# Designing a minibinder against a tick lipid-recognition protein

A phenylalanine set in a loop, between a serine and an alanine, was the landmark of this site. It belonged to an MD-2-related lipid-recognition domain-containing protein from hard ticks (Ixodidae), and around it lay methionines, prolines and more phenylalanines, forming a largely nonpolar surface.

Target sequence, possibly a single domain of the protein: MIRFAITVLLLGLALGQRRNIAYEDCGCNAKILSVEIEPCDSDPCVLKRGTTSKIHFTLIADQDSETASLSASIRMFLGFMMPIPGLESNLCKDIIQCPVVKGKTYTGVMEVAVPSFAPSMETSVQIKIVGDKGVSICTKSNVLIE

Starting binder, a helical design of 83 residues: MEEEEEEEEEEEERRYEALIRALEKMLERAVRKGDPDGIEFLLYFLYYFLYEEKASPRILEAARRLYRRVVREYRRILEEHQQ

Backbone model:
Amino acid sequence: MIRFAITVLLLGLALGQRRNIAYEDCGCNAKILSVEIEPCDSDPCVLKRGTTSKIHFTLIADQDSETASLSASIRMFLGFMMPIPGLESNLCKDIIQCPVVKGKTYTGVMEVAVPSFAPSMETSVQIKIVGDKGVSICTKSNVLIE
Amino acid sequence: MEEEEEEEEEEEERRYEALIRALEKMLERAVRKGDPDGIEFLLYFLYYFLYEEKASPRILEAARRLYRRVVREYRRILEEHQQ
């Protein structure tokens, strides 16, 4: 009964979770169907230094494009932005199939390593994807780095 | 108009100056505490700053001087860990 339900709940929490994230639209022309981070079991997601997270996305392309360039940056103190290291900026390499076709649905997974030297902070991450005809995706999400 | 643009440029310069001072204090703390992660963060941030930020020549020179100090401290830490 109550003890049994509590046990099942605790087991679910221990397995890590994949979670849709809240984000601010800063100039998207593509339609985002979903964005999920794994692991993540809170809002904001807690990203542990020295670990790797997966970002799962599904979106509808806004443009025909031979290229798809990812840039990710994180807000630092005094409002300065810094690029997130170690990300593959060419989505066409192994993440999505290019050329990108306007109106087609694209699903992909990006791996993001959180450097061991990252400062512990609550901040925001900006993700941009740019194609041949300009910005396709611009989102800002809050994260807590631990 | 011209006066307003000069005020914006002066404010941005002050913001960069404040950033350099904050980074200097972070270096001092990291060295005092023997914090290699703090030093590695400063290496990454200053390398990015020197390549990407459009600061004045004066600010960029101050950042280069600080970067050289951070590199010296990082090398000192690496040499100690080889012992």
């Amino acid at each position: 009964m109550i003890r049994f339900a509590i046990t099942v709940l605790l087991l679910g929490l221990a397995l890590g979770q994949r979670r849709n994230i809240a984000y601010e639209d800063c100039g998207c022309n593509a339609k985002i169907l979903s964005v999920e981070i794994e692991p993540c079991d809170s809002d904001p997601c807690v990203l542990k230094r020295g670990t790797t997270s997966k970002i799962h996305f599904t979106l509808i392309a806004d443009q025909d494009s031979e290229t798809a360039s990812l840039s990710a940056s994180i807000r630092m103190f005094l409002g300065f932005m810094m690029p997130i290291p170690g990300l593959e900026s060419n989505l066409c390499k192994d993440i999505i199939q290019c050329p990108v076709v306007k109106g087609k649905t694209y699903t992909g997974v990006m791996e993001v390593a959180v450097p061991s030297f990252a400062p512990s902070m609550e901040t925001s991450v900006q993700i941009k994807i740019v194609g041949d005809k300009g910005v396709s995706i611009c989102t800002k999400s809050n994260v807590l780095i631990e | 108009m011209e006066e307003e643009e000069e005020e914006e440029e002066e404010e941005e310069e002050r913001r960069y100056e404040a950033l350099i001072r904050a980074l200097e204090k972070m270096l001092e703390r990291a060295v005092r505490k023997g914090d290699p992660d703090g030093i590695e963060f400063l290496l990454y941030f200053l390398y990015y700053f020197l390549y990407e930020e459009k600061a004045s020549p004066r600010i960029l020179e101050a950042a280069r001087r600080l970067y050289r100090r951070v590199v010296r401290e990082y090398r000192r830490i690496l040499e100690e860990h080889q012992q």

Every structure here was modelled, and every verdict on binding is a prediction from the modelled interface, with nothing measured.

At the start, the binder's first helix laid L19, L23 and M26 against target F77, while R15, Y16 and L19 met target F80. Its second helix placed D37, E40, F41 and Y44 against the landmark, target F117, and covered target M82 with F41, Y44, F45 and Y48.

A script chose the changes, all in the binder. Each variant was built on and compared with the best design so far, called the working design.

## 1. A18->S/D37->E/F41->Y

A18->S/D37->E/F41->Y was predicted to be strongly deleterious. Binder F41 had sat among target M76, F77, M82, F117 and P119, where an added hydroxyl may have lacked a partner. D37 had touched F117, and A18 only grazed target L78. The model could not place the variant reliably, so its contacts were unknown and the starting design was kept.

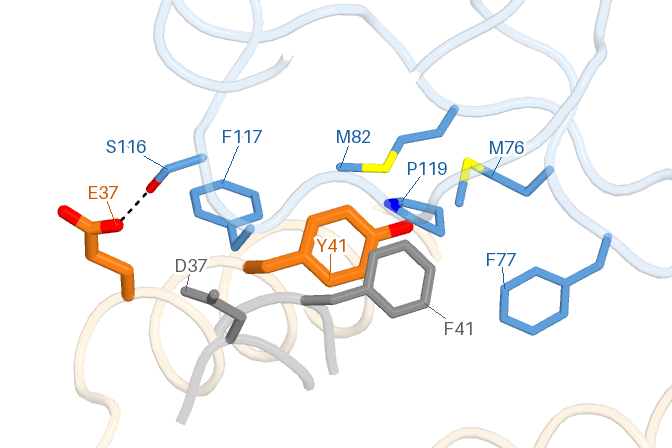
F41->Y and D37->E near target M76, F77, M82 and F117, with old side chains gray, new ones orange and target residues blue. Dashes in these pictures mark polar contacts in a single prediction; the description keeps to bonds found in a majority of the models.

## 2. D37->W/Y48->M

With D37->W/Y48->M, the binder was less likely to bind, by the model. Tryptophan brought bulk beside target F117, and methionine replaced a ring that had rested on target M82 and P83. Both suit a greasy surface in principle, but shape matters too. No dependable pose emerged to show which fitted poorly.

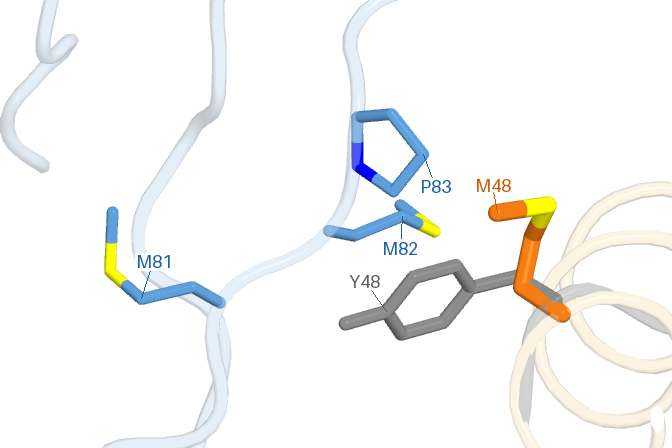
Y48->M, overlaid on the earlier pose, beside target M81, M82 and P83.

## 3. L19->I/D37->N/Y44->F

The prediction for L19->I/D37->N/Y44->F was strongly deleterious. Binder Y44 had lain against target M82, P85 and F117 and hydrogen-bonded to the backbone of P83, a bond that phenylalanine's side chain cannot make. Isoleucine moved the branch point of a side chain touching target F77, L78 and F80, and asparagine removed a charge beside F117. With the pose uncertain, these effects could not be separated.

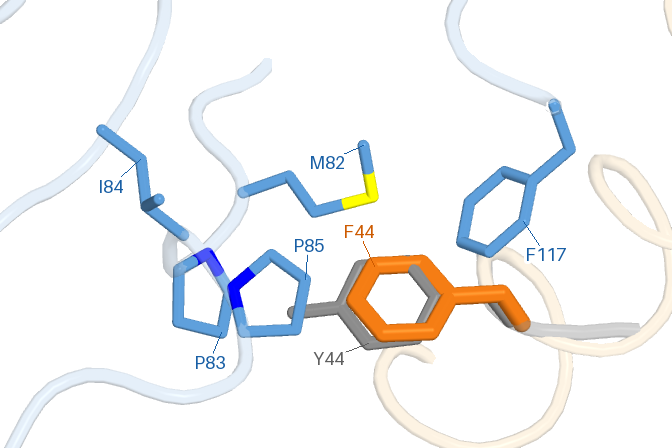
Y44->F, overlaid on the earlier pose, near target M82, P83, P85 and F117.

## 4. R15->K/D37->L/F41->L

By the model, R15->K/D37->L/F41->L made binding much less likely. Binder R15 had hydrogen-bonded to the backbone of target L78, and lysine kept its charge with less reach. The leucines made position 37 nonpolar and position 41 smaller, both beside target F117. No reliable complex was available to single out a cause.

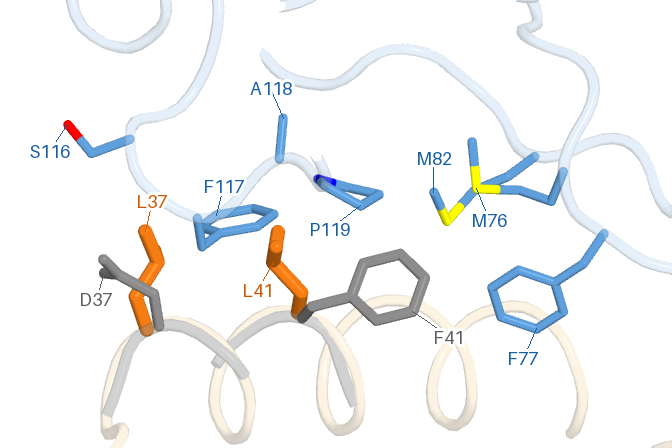
F41->L and D37->L, overlaid on the earlier pose, near target F77, F117 and P119.

## 5. R15->M/M26->N/F41->T/Y48->H

R15->M/M26->N/F41->T/Y48->H was predicted to be highly deleterious. Binder M26, F41 and Y48 had all covered nonpolar target residues, including F77 and M82, and each became smaller and more polar. Methionine at 15 could not supply arginine's hydrogen bond either. Lost nonpolar coverage was a plausible cause, though the variant had no trustworthy pose.

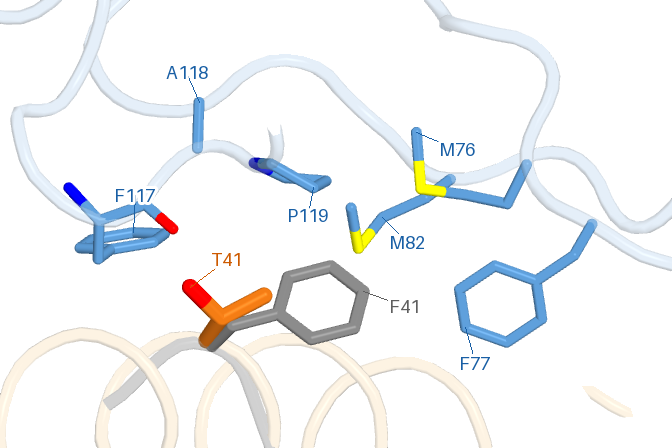
F41->T, overlaid on the earlier pose, among target M76, F77, M82 and P119.

## 6. R15->M/Y44->F/Y48->L

The variant R15->M/Y44->F/Y48->L was far less likely to bind, by the model, and could not be placed with confidence. It removed the groups with which binder R15 and Y44 could bond to the backbone of target L78 and P83, and shrank the side chain over target M82. In this setting, the greasier replacements apparently did not compensate.

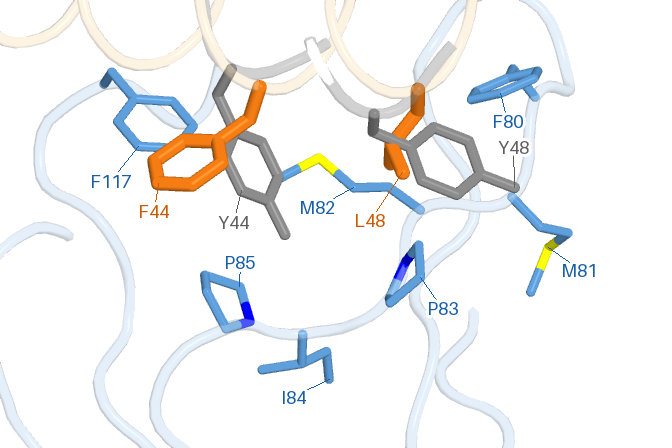
Y44->F and Y48->L near target M82, P83, P85 and F117.

## 7. D37->E/F45->M

D37->E/F45->M came out as deleterious in the prediction. Glutamate lengthened the acid beside target F117, while methionine replaced a rigid ring against target M76 and M82. A flexible chain may have filled that space less well, but the pose was too uncertain to tell.

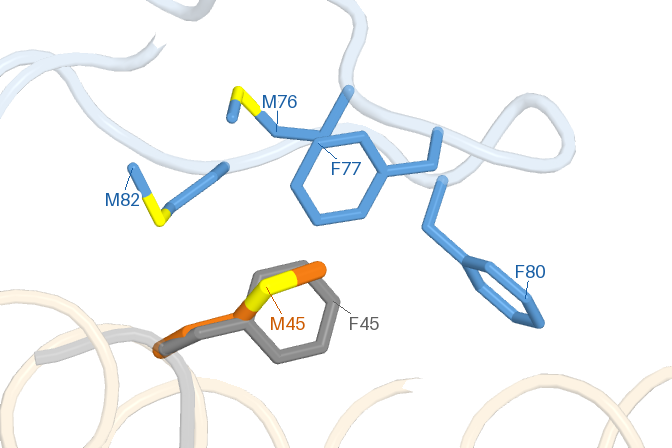
F45->M among target M76, F77, F80 and M82.

## 8. D37->N/Y44->F/Y48->L

For D37->N/Y44->F/Y48->L, the model made binding much less likely. As in variant 6, both binder tyrosines over target M82 and P83 were replaced, and no convincing pose appeared. R15 was intact this time, so its loss could not explain both results.

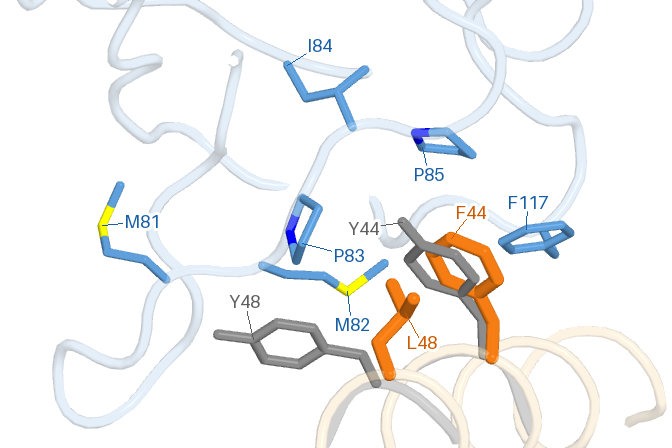
Y44->F and Y48->L beside target M81, M82, P83 and P85.

## 9. M26->R/D37->N/Y44->F/Y48->L

M26->R/D37->N/Y44->F/Y48->L was predicted to be strongly deleterious. It differed from variant 8 only by an arginine where methionine had touched target F77. Arginine can lie against an aromatic ring, but here it did not restore a reliable pose. The starting sequence remained the working design.

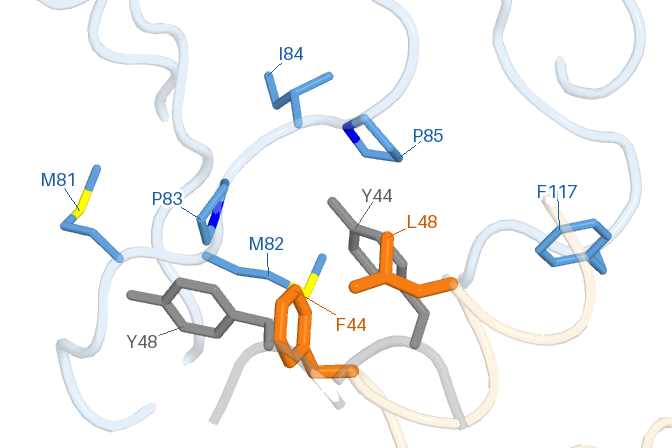
Y44->F and Y48->L near target M82, I84, P85 and F117.

## 10. E40->R/F41->L

E40->R/F41->L was predicted to be beneficial, and became the working design. Binder R40 rested on target F117 as glutamate had, and a positive charge generally suits an aromatic face better than a negative one. L41 kept target F77, F117 and P119 but gave up M76 and M82, while binder F45 newly reached F77.

The smaller leucine may have let its neighbour settle in. It had also appeared in variant 4 with different partners, however, and neither change was tested alone.

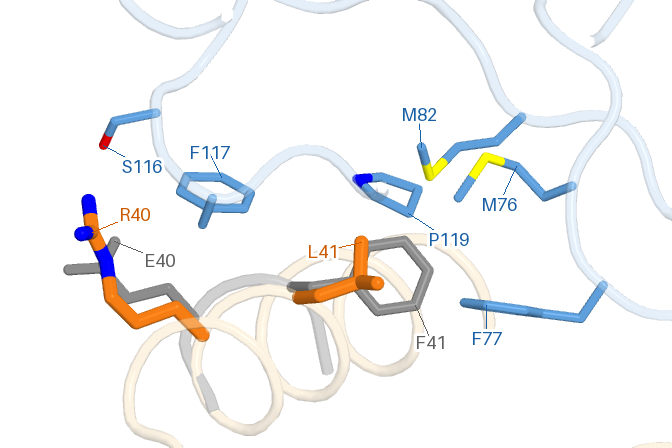
F41->L and E40->R near target F77, M82, F117 and P119.

## 11. R15->Y/D37->S

After R15->Y/D37->S, binding was far less likely, by the model. In the working design, R15 lay against target F80 and D37 against F117. A stiff ring at 15 or a shorter side chain at 37 may have spoiled that fit, but no dependable pose showed which. Neither change was kept.

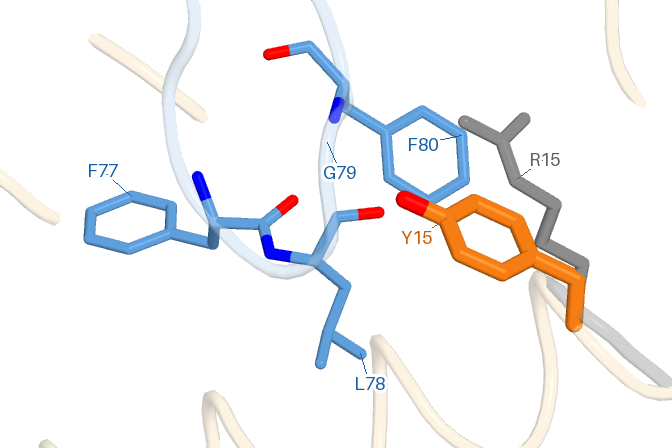
R15->Y, overlaid on the earlier pose, beside target L78, G79 and F80.

## 12. L19->F/F45->R

The model predicted L19->F/F45->R to be severely deleterious. Binder F45 had nestled against target F77 and M82, so arginine probably brought a charge into a sheltered nonpolar spot. Phenylalanine at 19 also added bulk beside target F80. The variant's own contacts could not be established.

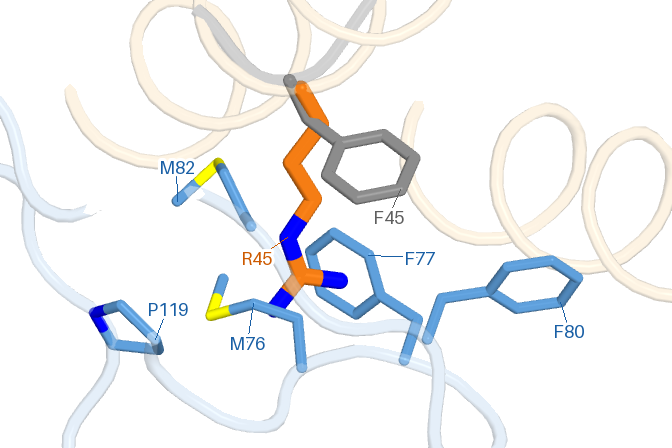
F45->R, overlaid on the earlier pose, among target M76, F77, F80 and M82.

## 13. A22->E/M26->R/D37->N/Y51->H

A22->E/M26->R/D37->N/Y51->H was more likely to bind, by the model, and all four changes were carried forward. The longer E22 rested on target L78, which alanine had only brushed. R26 kept the contact with target F77, and N37 stayed on F117 without aspartate's charge. Position 51 made no lasting target contact before or after. The added reach or altered charges may have helped, but no change was isolated.

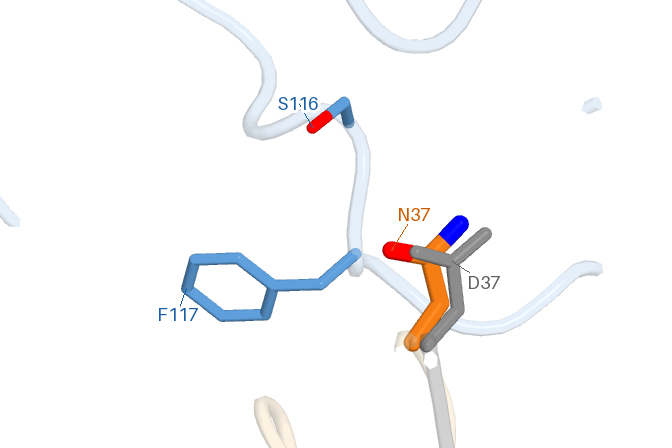
D37->N beside target S116 and F117.

## 14. Y44->F/Y48->L/A55->H

Y44->F/Y48->L/A55->H was predicted to be beneficial, and became the working design. The binder shifted on the target. Y44 and Y48 had hydrogen-bonded to the backbone of target P83 and M81, respectively. With those bonds gone, F44 moved onto target I74, M76, P115 and P119, and L48 covered M76, M82 and P85. Loop position 55 still had no steady contact.

Binder N37 now touched target P119 and S120 and hydrogen-bonded to the S120 backbone. Meanwhile, binder R15 and Y16 left target F80, and L19 left F77.

The same changes at 44 and 48 had featured in variants 6, 8 and 9. Their value probably depended on the surrounding sequence, perhaps R40 and L41 permitting the new pose, although a contribution from H55 or other changes could not be excluded.

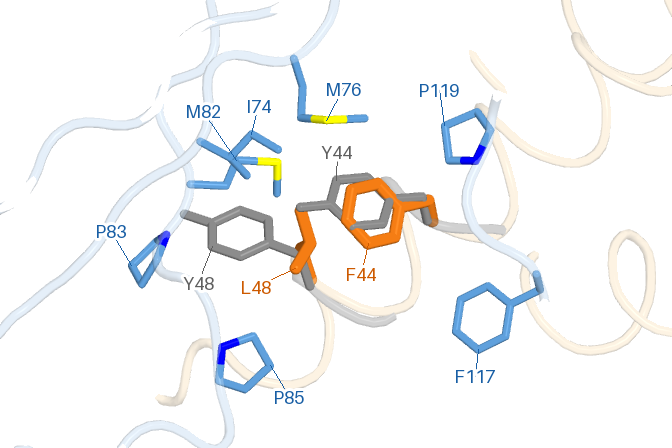
Y44->F and Y48->L, with the old binder overlaid on the new pose, near target I74, M76, M82 and P119.

## 15. L23->H/F45->V/Y47->F/L48->A

L23->H/F45->V/Y47->F/L48->A left the binder much less likely to bind, by the model. F45 and L48 had together covered target M76 and M82, and shrinking both probably left gaps. Histidine also put a polar ring against target F77, while position 47, on target P85 and F117, lost its hydroxyl. No reliable pose resulted, and the variant was dropped.

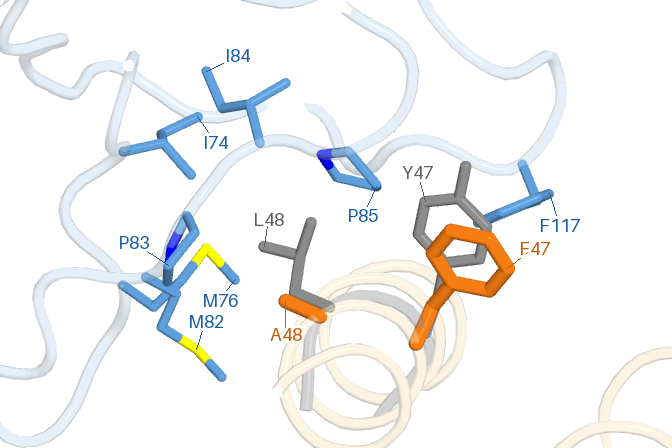
Y47->F and L48->A, overlaid on the earlier pose, near target M76, M82, P85 and F117.

## 16. A18->V/V31->I/R58->E

The prediction for A18->V/V31->I/R58->E was neutral. None of these binder positions held a steady target contact before or after, which probably explained why even a charge reversal on the third helix mattered little. The working design stayed as it was.

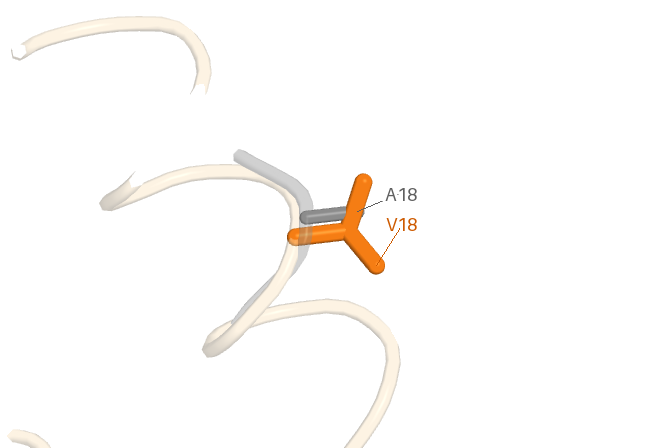
A18->V, with no target residue close enough to be drawn.

## 17. R26->E/N37->L/L48->V

R26->E/N37->L/L48->V was predicted to be strongly deleterious. Glutamate reversed the charge against target F77 and L78, leucine lacked the amide suited to bonding with the target S120 backbone, and valine shortened the reach toward target M76, M82 and P85. Any of these could have contributed, since the model found no secure placement.

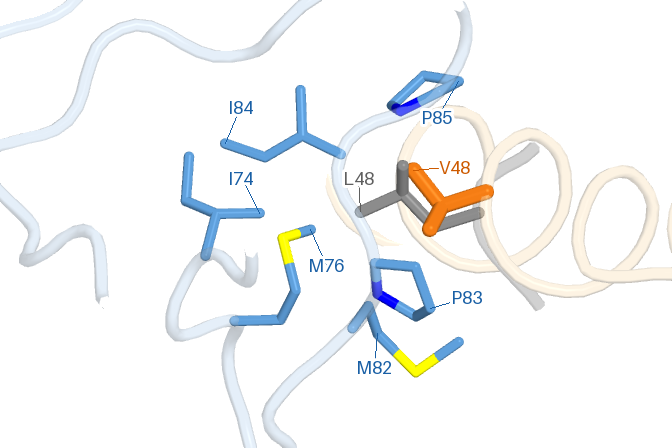
L48->V near target M76, M82, P83 and P85.

## What the predictions favor

The best design overall was variant 14, which carried A22->E/M26->R/D37->N/E40->R/F41->L/Y44->F/Y48->L/Y51->H/A55->H. By the model, it was far more likely to bind than the start, and its interface was predicted with confidence.

Final sequence: MEEEEEEEEEEEERRYEALIRELEKRLERAVRKGDPNGIRLLLFFLYLFLHEEKHSPRILEAARRLYRRVVREYRRILEEHQQ

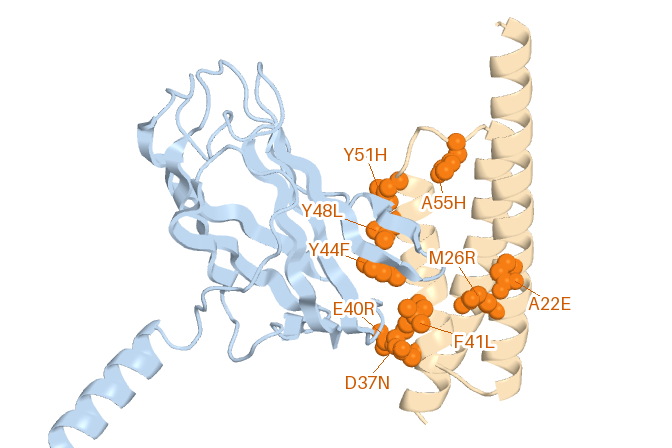
The final complex, with the target pale blue, the binder pale orange and the side chains that differ from the start as orange spheres.

The predictions favored a nonpolar core on the binder's second helix: leucine at 41 against target F77, P119 and M121, phenylalanines at 44 and 45 spanning target I74, M76, F80 and M82, and leucine at 48 reaching P85. Binder L43, Y47 and Y74 met target F117. On the first helix, L19 covered target F80, while L23 and the long R26 lay on F77.

Around that core, the favored design used polar side chains able to bond to the target's backbone, with N37 reaching S120 and R40 reaching S116 and A118. Binder R40 also sat close to the like-charged target R49, a possible cost.

The predictions argued against combinations that shrank positions 45 and 48 below phenylalanine and leucine, put polar or charged groups at 41 or 45, or replaced N37 and R26 with a greasy and an acidic residue. Because changes always came in groups, these preferences are inferences, and phenylalanine at 44 with leucine at 48 was favored only alongside the other retained changes.